Client: The target is a FecR family protein from Comamonadaceae: MFFPTLGWRCLPVLLLLSCQAFAQSSTIGYVKTVGGDASLVLGSDTTAAVVGMPIQEGHILKTGNAGGLGVVLKDNTSLSLGSNSEMAVRDFLYLPGKDALKLELGLVRGTLYYISGVIAKLRPDAVAIKTPTGMIGVRGTQFLVLVDPEDAK

The starting nanobody, numbered sequentially along its chain, is: QVQLVESGGGSVQPGESLRLSCQASGRSFTSYFMAWYRQAPGKQRELVARIANEGTALYGDSAWGRFTISRDNTRNTVYLQMTSLNVEDTAVYYCNGQEIDPATLRVGNKYWGRGTQVTVSS

Computed backbone of the complex, before any changes:
Amino acid sequence: MFFPTLGWRCLPVLLLLSCQAFAQSSTIGYVKTVGGDASLVLGSDTTAAVVGMPIQEGHILKTGNAGGLGVVLKDNTSLSLGSNSEMAVRDFLYLPGKDALKLELGLVRGTLYYISGVIAKLRPDAVAIKTPTGMIGVRGTQFLVLVDPEDAK
Amino acid sequence: QVQLVESGGGSVQPGESLRLSCQASGRSFTSYFMAWYRQAPGKQRELVARIANEGTALYGDSAWGRFTISRDNTRNTVYLQMTSLNVEDTAVYYCNGQEIDPATLRVGNKYWGRGTQVTVSS
Repeated sequence: MFFPTLGWRCLPVLLLLSCQAFAQSSTIGYVKTVGGDASLVLGSDTTAAVVGMPIQEGHILKTGNAGGLGVVLKDNTSLSLGSNSEMAVRDFLYLPGKDALKLELGLVRGTLYYISGVIAKLRPDAVAIKTPTGMIGVRGTQFLVLVDPEDAK
Repeated sequence: QVQLVESGGGSVQPGESLRLSCQASGRSFTSYFMAWYRQAPGKQRELVARIANEGTALYGDSAWGRFTISRDNTRNTVYLQMTSLNVEDTAVYYCNGQEIDPATLRVGNKYWGRGTQVTVSS
């Protein structure tokens, strides 16, 4: 066992933690509004949505027949789901100083009101909304998307 | 009540272009998502394109890169510009309207036109 050099209290532990730190932070946004039946699904876990609840990459946002759900991502993207909606936040990468920008959404069904955040303002082509029938890129600062359940193949 | 009337169908040769129109009658055209669907013989009806009231478009895989949906809210009309047509585009094309409440984002009534035939043959 080598003696530590003076002033290097935790360097071996810090280096190990630094190498693995990227696995700890998965929070990409927060629930802003909740109406009626709304839930977040992560893996097999389903939780009723509550204002202030953290959003993680891989969360599925779901609303029931009278439900509504608004979320804000860390780049200020605003996502509002209408009733009978299901959407996944599949990718979120927001490192503008590193030119590392990506936002991928999967809208399985229902309605989405999208308001652009910083990712879309800096790089519109880094944003994609995937649906069962195709993909939508950013169109202006805000827009509506509808996916009819009958369109799924 | 909303009525939808398609026009502009016909017979063309492969590689040619065709523009479909759909005239909507009734109130609140700007409260509708408008769409084109198609049904080829022996196939299920499929989404070709959908357009929101503010002009955001969604395209099905078969239409991507070749077709353009647009709308004129002052004339209550939706269009489908089709280019580079091939024989697999032969189908009946249907206009569709899906009502949405802009305040709640709930979908309401759905309306269909009678369809217009598009035939692509050499």

Consultant: The structures and binding effects here are all computed, not measured, and may be mistaken.

Client: Does mutating the nanobody with R106K and K110W raise, lower or preserve binding?

Consultant: The prediction is that it lowers it sharply. In CDR3, R106 rests against the target's A66, and K110 forms salt bridges with the target's D148 and E150. Tryptophan cannot pair with those acids, which may be the problem, but both mutations come together and the variant has no reliable pose. The starting sequence remains the working design.

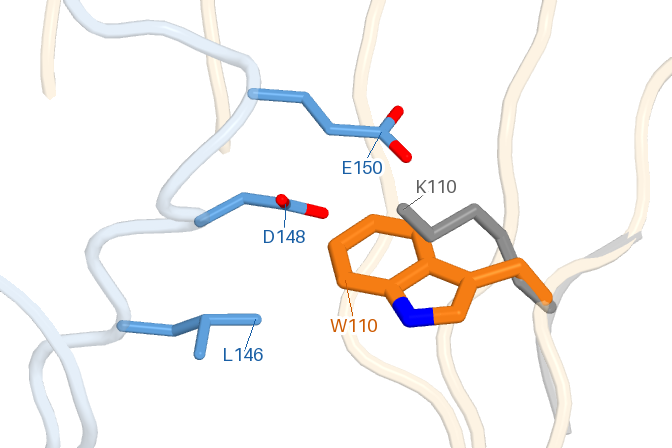
K110W near target L146, D148 and E150, overlaid on the earlier pose, with the old side chain gray, the new one orange and target residues blue. Only one of the repeated predictions is pictured each time, with dashes for its possible hydrogen bonds; the text counts only contacts that most of the models share.

Client: Is binding diminished in the F33T and I100Y variant?

Consultant: Yes, greatly, as modelled. F33 in CDR1 covers the target's hydrophobic L144, V145 and L146, while I100 in CDR3 only grazes target T111. A small, polar threonine would plausibly leave that strand uncovered, though the tyrosine could also be responsible. This variant cannot be placed with confidence either.

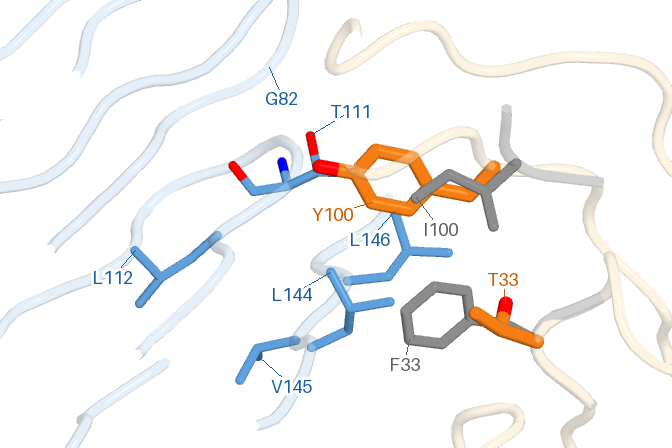
F33T and I100Y overlaid on the earlier pose, with target T111, L144, V145 and L146.

Client: What do Y59R and L105F do to binding?

Consultant: They are predicted to weaken it considerably. L105 in CDR3 sits against target S80, G82 and Y113, with its backbone hydrogen-bonded to target T111. Phenylalanine trades G82 for L144, and the binder's E54 loses its hydrogen bond to the L144 backbone. In CDR2, Y59 brushes target T133 and G134, and arginine only T133. Either mutation could contribute.

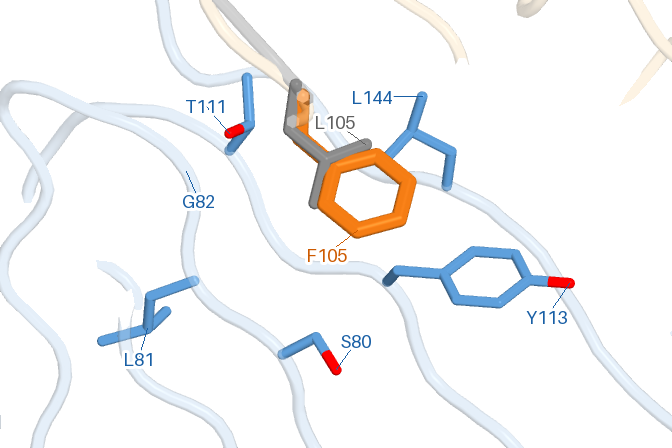
L105F among target S80, G82, T111, Y113 and L144.

Client: Do Y59F and L105I raise, lower or preserve binding?

Consultant: They lower it in the prediction. F59 keeps the tyrosine's faint contacts, and I105 keeps all of the leucine's while adding target L81. The contacts do not explain the decline, and the two effects cannot be separated.

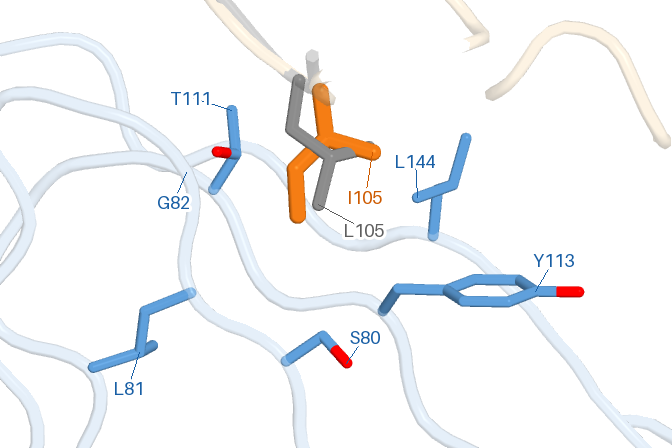
L105I beside target S80, L81, G82, T111 and Y113.

Client: Is binding diminished with L105Y alone?

Consultant: Yes, computed binding is diminished. Like phenylalanine, tyrosine keeps target S80, Y113 and the backbone bond to T111, but leaves G82 for L144. The binder's E54 again loses its hydrogen bond. I infer that a ring fits this spot less well than leucine and disturbs the neighboring interface.

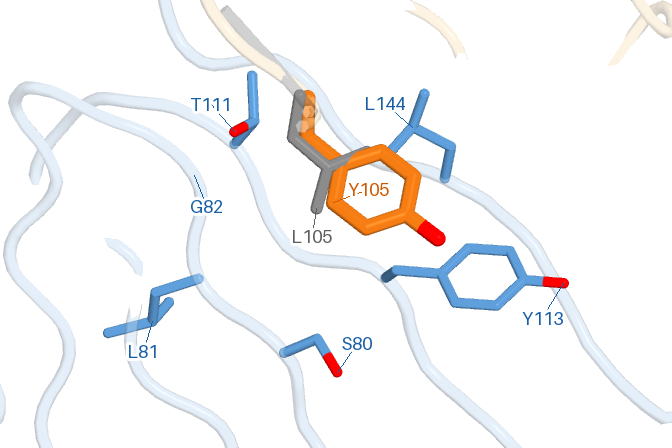
L105Y with target S80, G82, T111, Y113 and L144.

Client: What do G55D and L58R do to binding?

Consultant: They weaken predicted binding severely, and no dependable pose emerges. Both lie in CDR2, where G55 has no lasting target contact and L58 lies against target G134 and I136. Arginine would bring charge to a nonpolar patch, while replacing glycine could strain the loop. This round cannot distinguish those explanations.

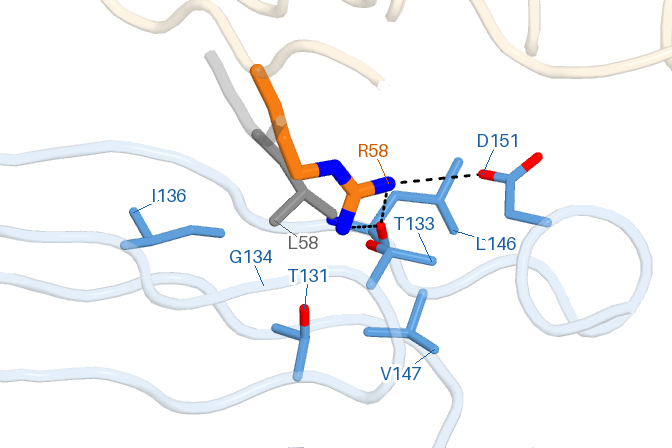
L58R near target T131, T133, G134 and I136.

Client: Does T56I raise, lower or preserve binding?

Consultant: It is expected to lower it. T56 in CDR2 touches target R139 and F143, and isoleucine touches the same pair. Threonine's small size or hydroxyl may suit this position, but the contacts show no clear cause.

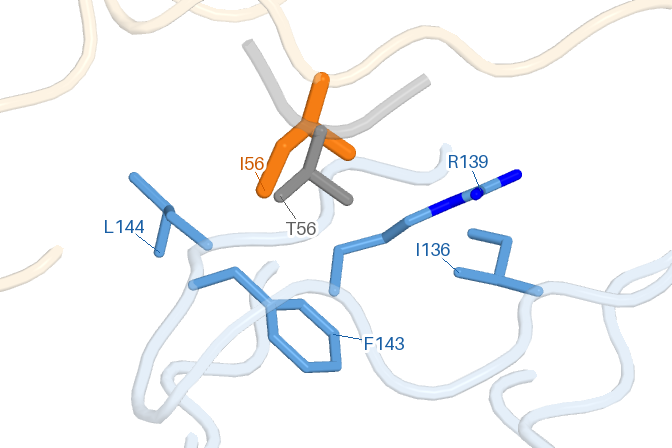
T56I beside target R139 and F143.

Client: Is binding diminished in the T56L and Y59L variant?

Consultant: Yes, the modelled binding is diminished. L56 still meets target R139 and F143, while L59 skims target T133 and no longer reaches G134. The binder's E54 also loses its bond to the target's L144 backbone. That loss may matter, though I cannot assign it to either mutation.

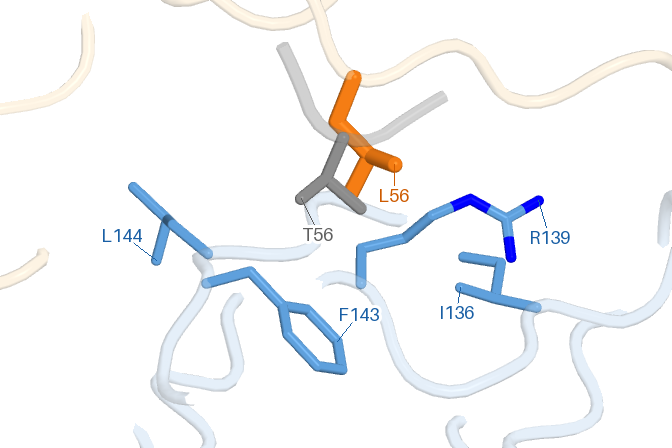
T56L with target I136, R139, F143 and L144.

Client: What does P102F do to binding?

Consultant: It strengthens predicted binding. P102 in CDR3 makes no consistent contact with the target, whereas phenylalanine reaches target L144. The binder's L105 also settles against target T111. The ring probably helps by burying more of the hydrophobic leucine while keeping the other contacts. P102F joins the working design.

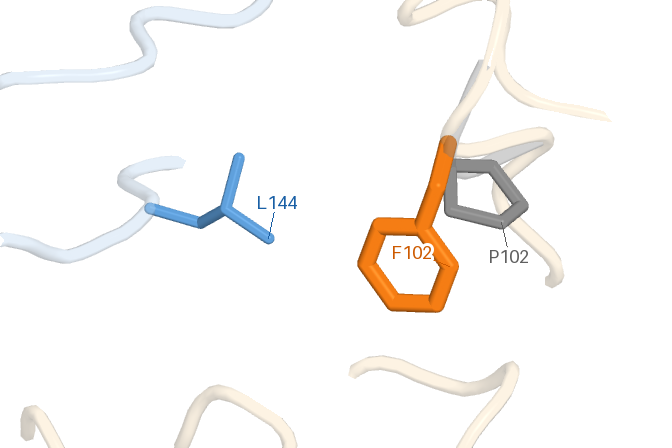
P102F next to target L144.

Client: On that background, does T56Y raise, lower or preserve binding?

Consultant: It lowers it, by the prediction. In the working design, T56 leans only on target F143. Tyrosine adds R139, L144 and V145, plus a hydrogen bond to the L144 backbone, and the binder's R45 gains a salt bridge to target E150. However, the binder's Y37, E54 and L105 lose packing against target D151, F143 and T111, respectively. The larger side chain seems to gain contacts at the expense of the overall fit, so T56 stays.

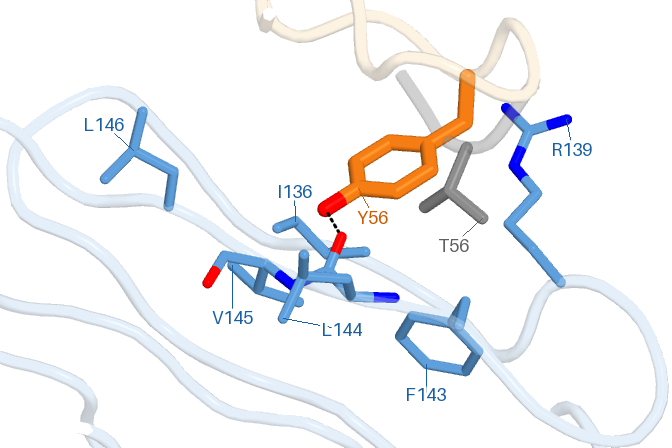
T56Y alongside target R139, F143, L144 and V145.

Client: Is binding diminished in the F33L variant?

Consultant: Yes, it is predicted to be. Leucine holds target L144 and L146 but misses V145. The binder's I100 now reaches L144 and its R45 pairs with target E150, while its L105 slips off target T111. Hydrophobicity alone appears insufficient here, as the broader phenylalanine spans all three strand residues.

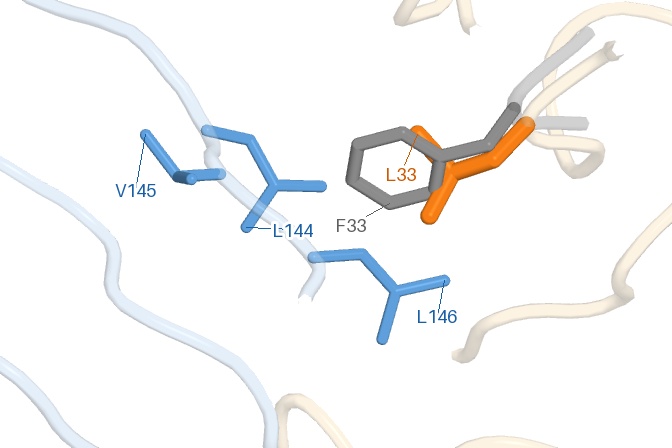
F33L against target L144, V145 and L146.

Client: What does E54D do to binding?

Consultant: It weakens binding in the model. E54 in CDR2 lies against target F143 and hydrogen-bonds to the backbone of L144. Aspartate has the same charge but is one carbon shorter, and makes only glancing contact with target Q142, F143 and L144. The binder's L105 also loses its packing with target T111. Reach appears to matter at position 54.

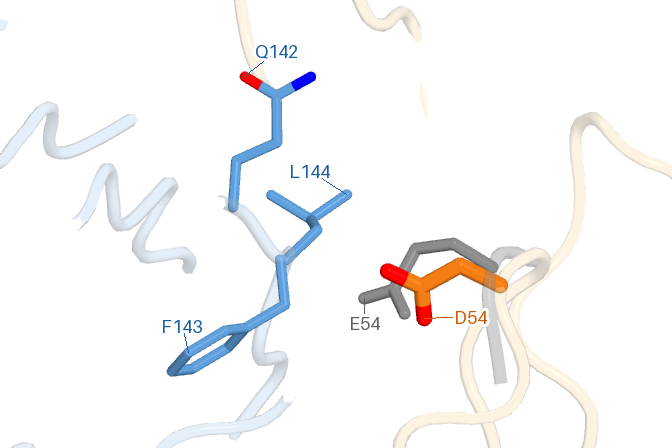
E54D near target Q142, F143 and L144.

Client: Does L105S raise, lower or preserve binding?

Consultant: It lowers predicted binding drastically, leaving the pose uncertain. Leucine fills the space against target S80, G82, T111 and Y113, and serine is probably too small and polar to replace it. Together with the tyrosine result, this suggests a preference for a medium-sized aliphatic side chain.

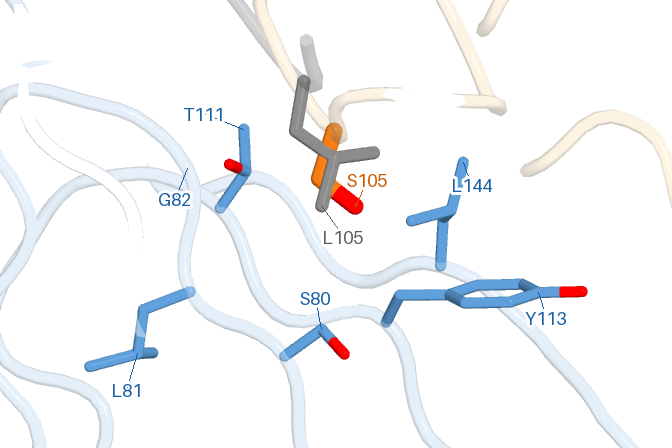
L105S with target S80, G82, T111 and Y113.

Client: Is binding diminished in the L58K variant?

Consultant: Yes, heavily, according to the prediction, and there is no trustworthy pose. In the working design, L58 nestles against target T131, G134 and I136, none of which could balance a buried positive charge. This single mutation suggests that arginine here could have been enough to cause the earlier drop with G55D and L58R.

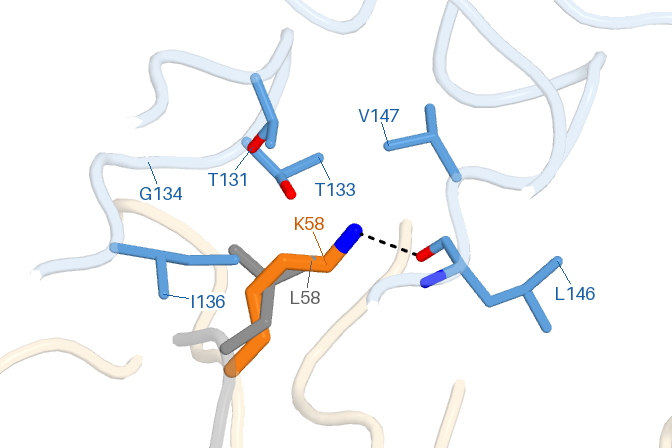
L58K beside target T131, G134 and I136.

Client: What does E54N do to binding?

Consultant: It is computed to weaken it. Asparagine stays against target F143 but hydrogen-bonds to the backbone of Q142 instead of L144. The binder's R45 gains a salt bridge with target E150, while its Y37 and L105 lose packing with target D151 and T111. Both shorter replacements give up the L144 bond, which supports the idea that glutamate's length matters.

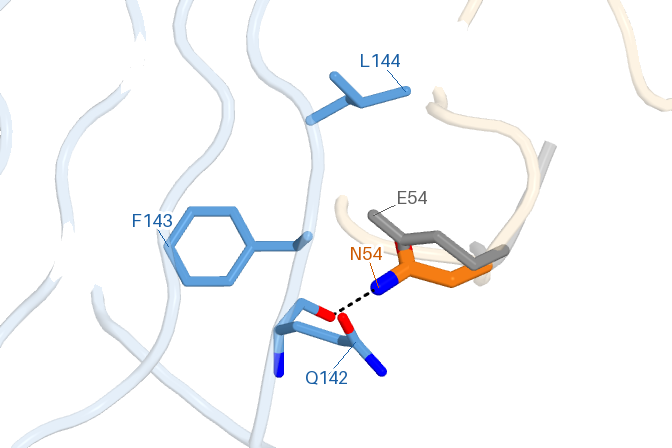
E54N with target Q142, F143 and L144.

Client: Does V107L raise, lower or preserve binding?

Consultant: It raises predicted binding. V107 in CDR3 touches target L146, and the longer leucine reaches T111 as well, although the binder's L105 gives up its packing there. CDR2 also changes: A57 and Y59 form backbone-to-backbone hydrogen bonds with target G137 and M135, respectively, and L58 exchanges target I136 for M135. Better filling and this strand-like pairing may both help. V107L is carried forward with P102F.

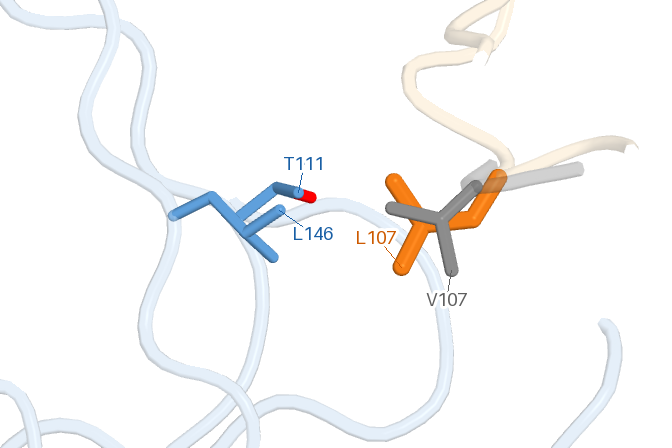
V107L beside target T111 and L146.

Client: Is binding diminished when N53V and K110R are added?

Consultant: No; it is enhanced in the prediction. N53 in CDR2 only brushes target L144, and valine makes no persistent contact. K110 by now forms a salt bridge with target D148 alone, and arginine preserves it. Arginine's broader charged group might pair better, or valine might steady the loop, but the contacts do not settle which mutation helps. Both enter the working design.

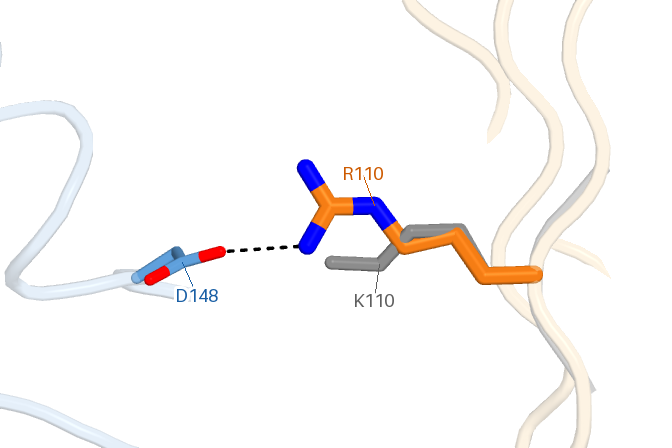
K110R next to target D148.

Client: Which design is best overall?

Consultant: The one carrying N53V, P102F, V107L and K110R. It is predicted to bind far better than the starting nanobody, and its modelled interface is confident. Its sequence is: QVQLVESGGGSVQPGESLRLSCQASGRSFTSYFMAWYRQAPGKQRELVARIAVEGTALYGDSAWGRFTISRDNTRNTVYLQMTSLNVEDTAVYYCNGQEIDFATLRLGNRYWGRGTQVTVSS

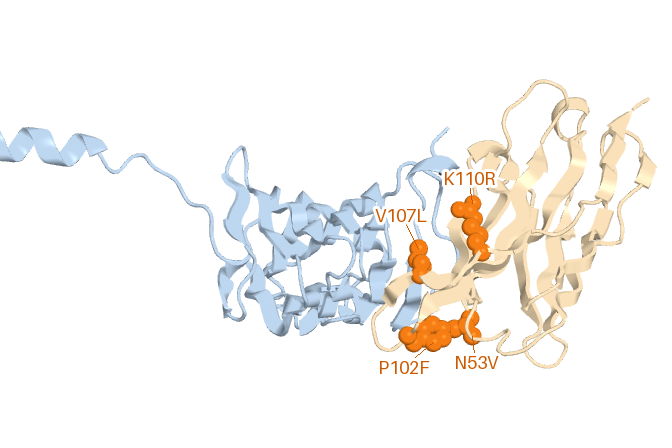
The whole final complex, with the target pale blue, the binder pale orange and side chains that differ from the start as orange spheres.

Client: What does this target want from a binder?

Consultant: The predictions favor hydrophobic cover over the target's strand from F143 to L146. The binder supplies it with aromatic rings at 33 and 102 and leucine at 107, supported by A52 and Q98. Along that strand they also favor a glutamate at binder position 54, long enough to reach the L144 backbone, and a small threonine at 56.

On either side, the predictions favor leucines: at 105 against target S80, G82 and Y113, and at 58 against target G134 and M135. Beside the latter, the backbones of binder residues 57 and 59 pair with the target, and framework W64 covers target M135 to G137. The target's acidic tail suits basic partners, with the binder's R110 meeting D148 and its R50 meeting D151, which framework Y37 also hydrogen-bonds.

The changes to avoid, on these predictions, are a smaller side chain at binder position 33 or 54, a bulkier one at 56, positive charge at 58, and a ring or a small polar residue at 105. Added contacts look most useful when the existing hydrogen bonds and most of the surrounding packing survive.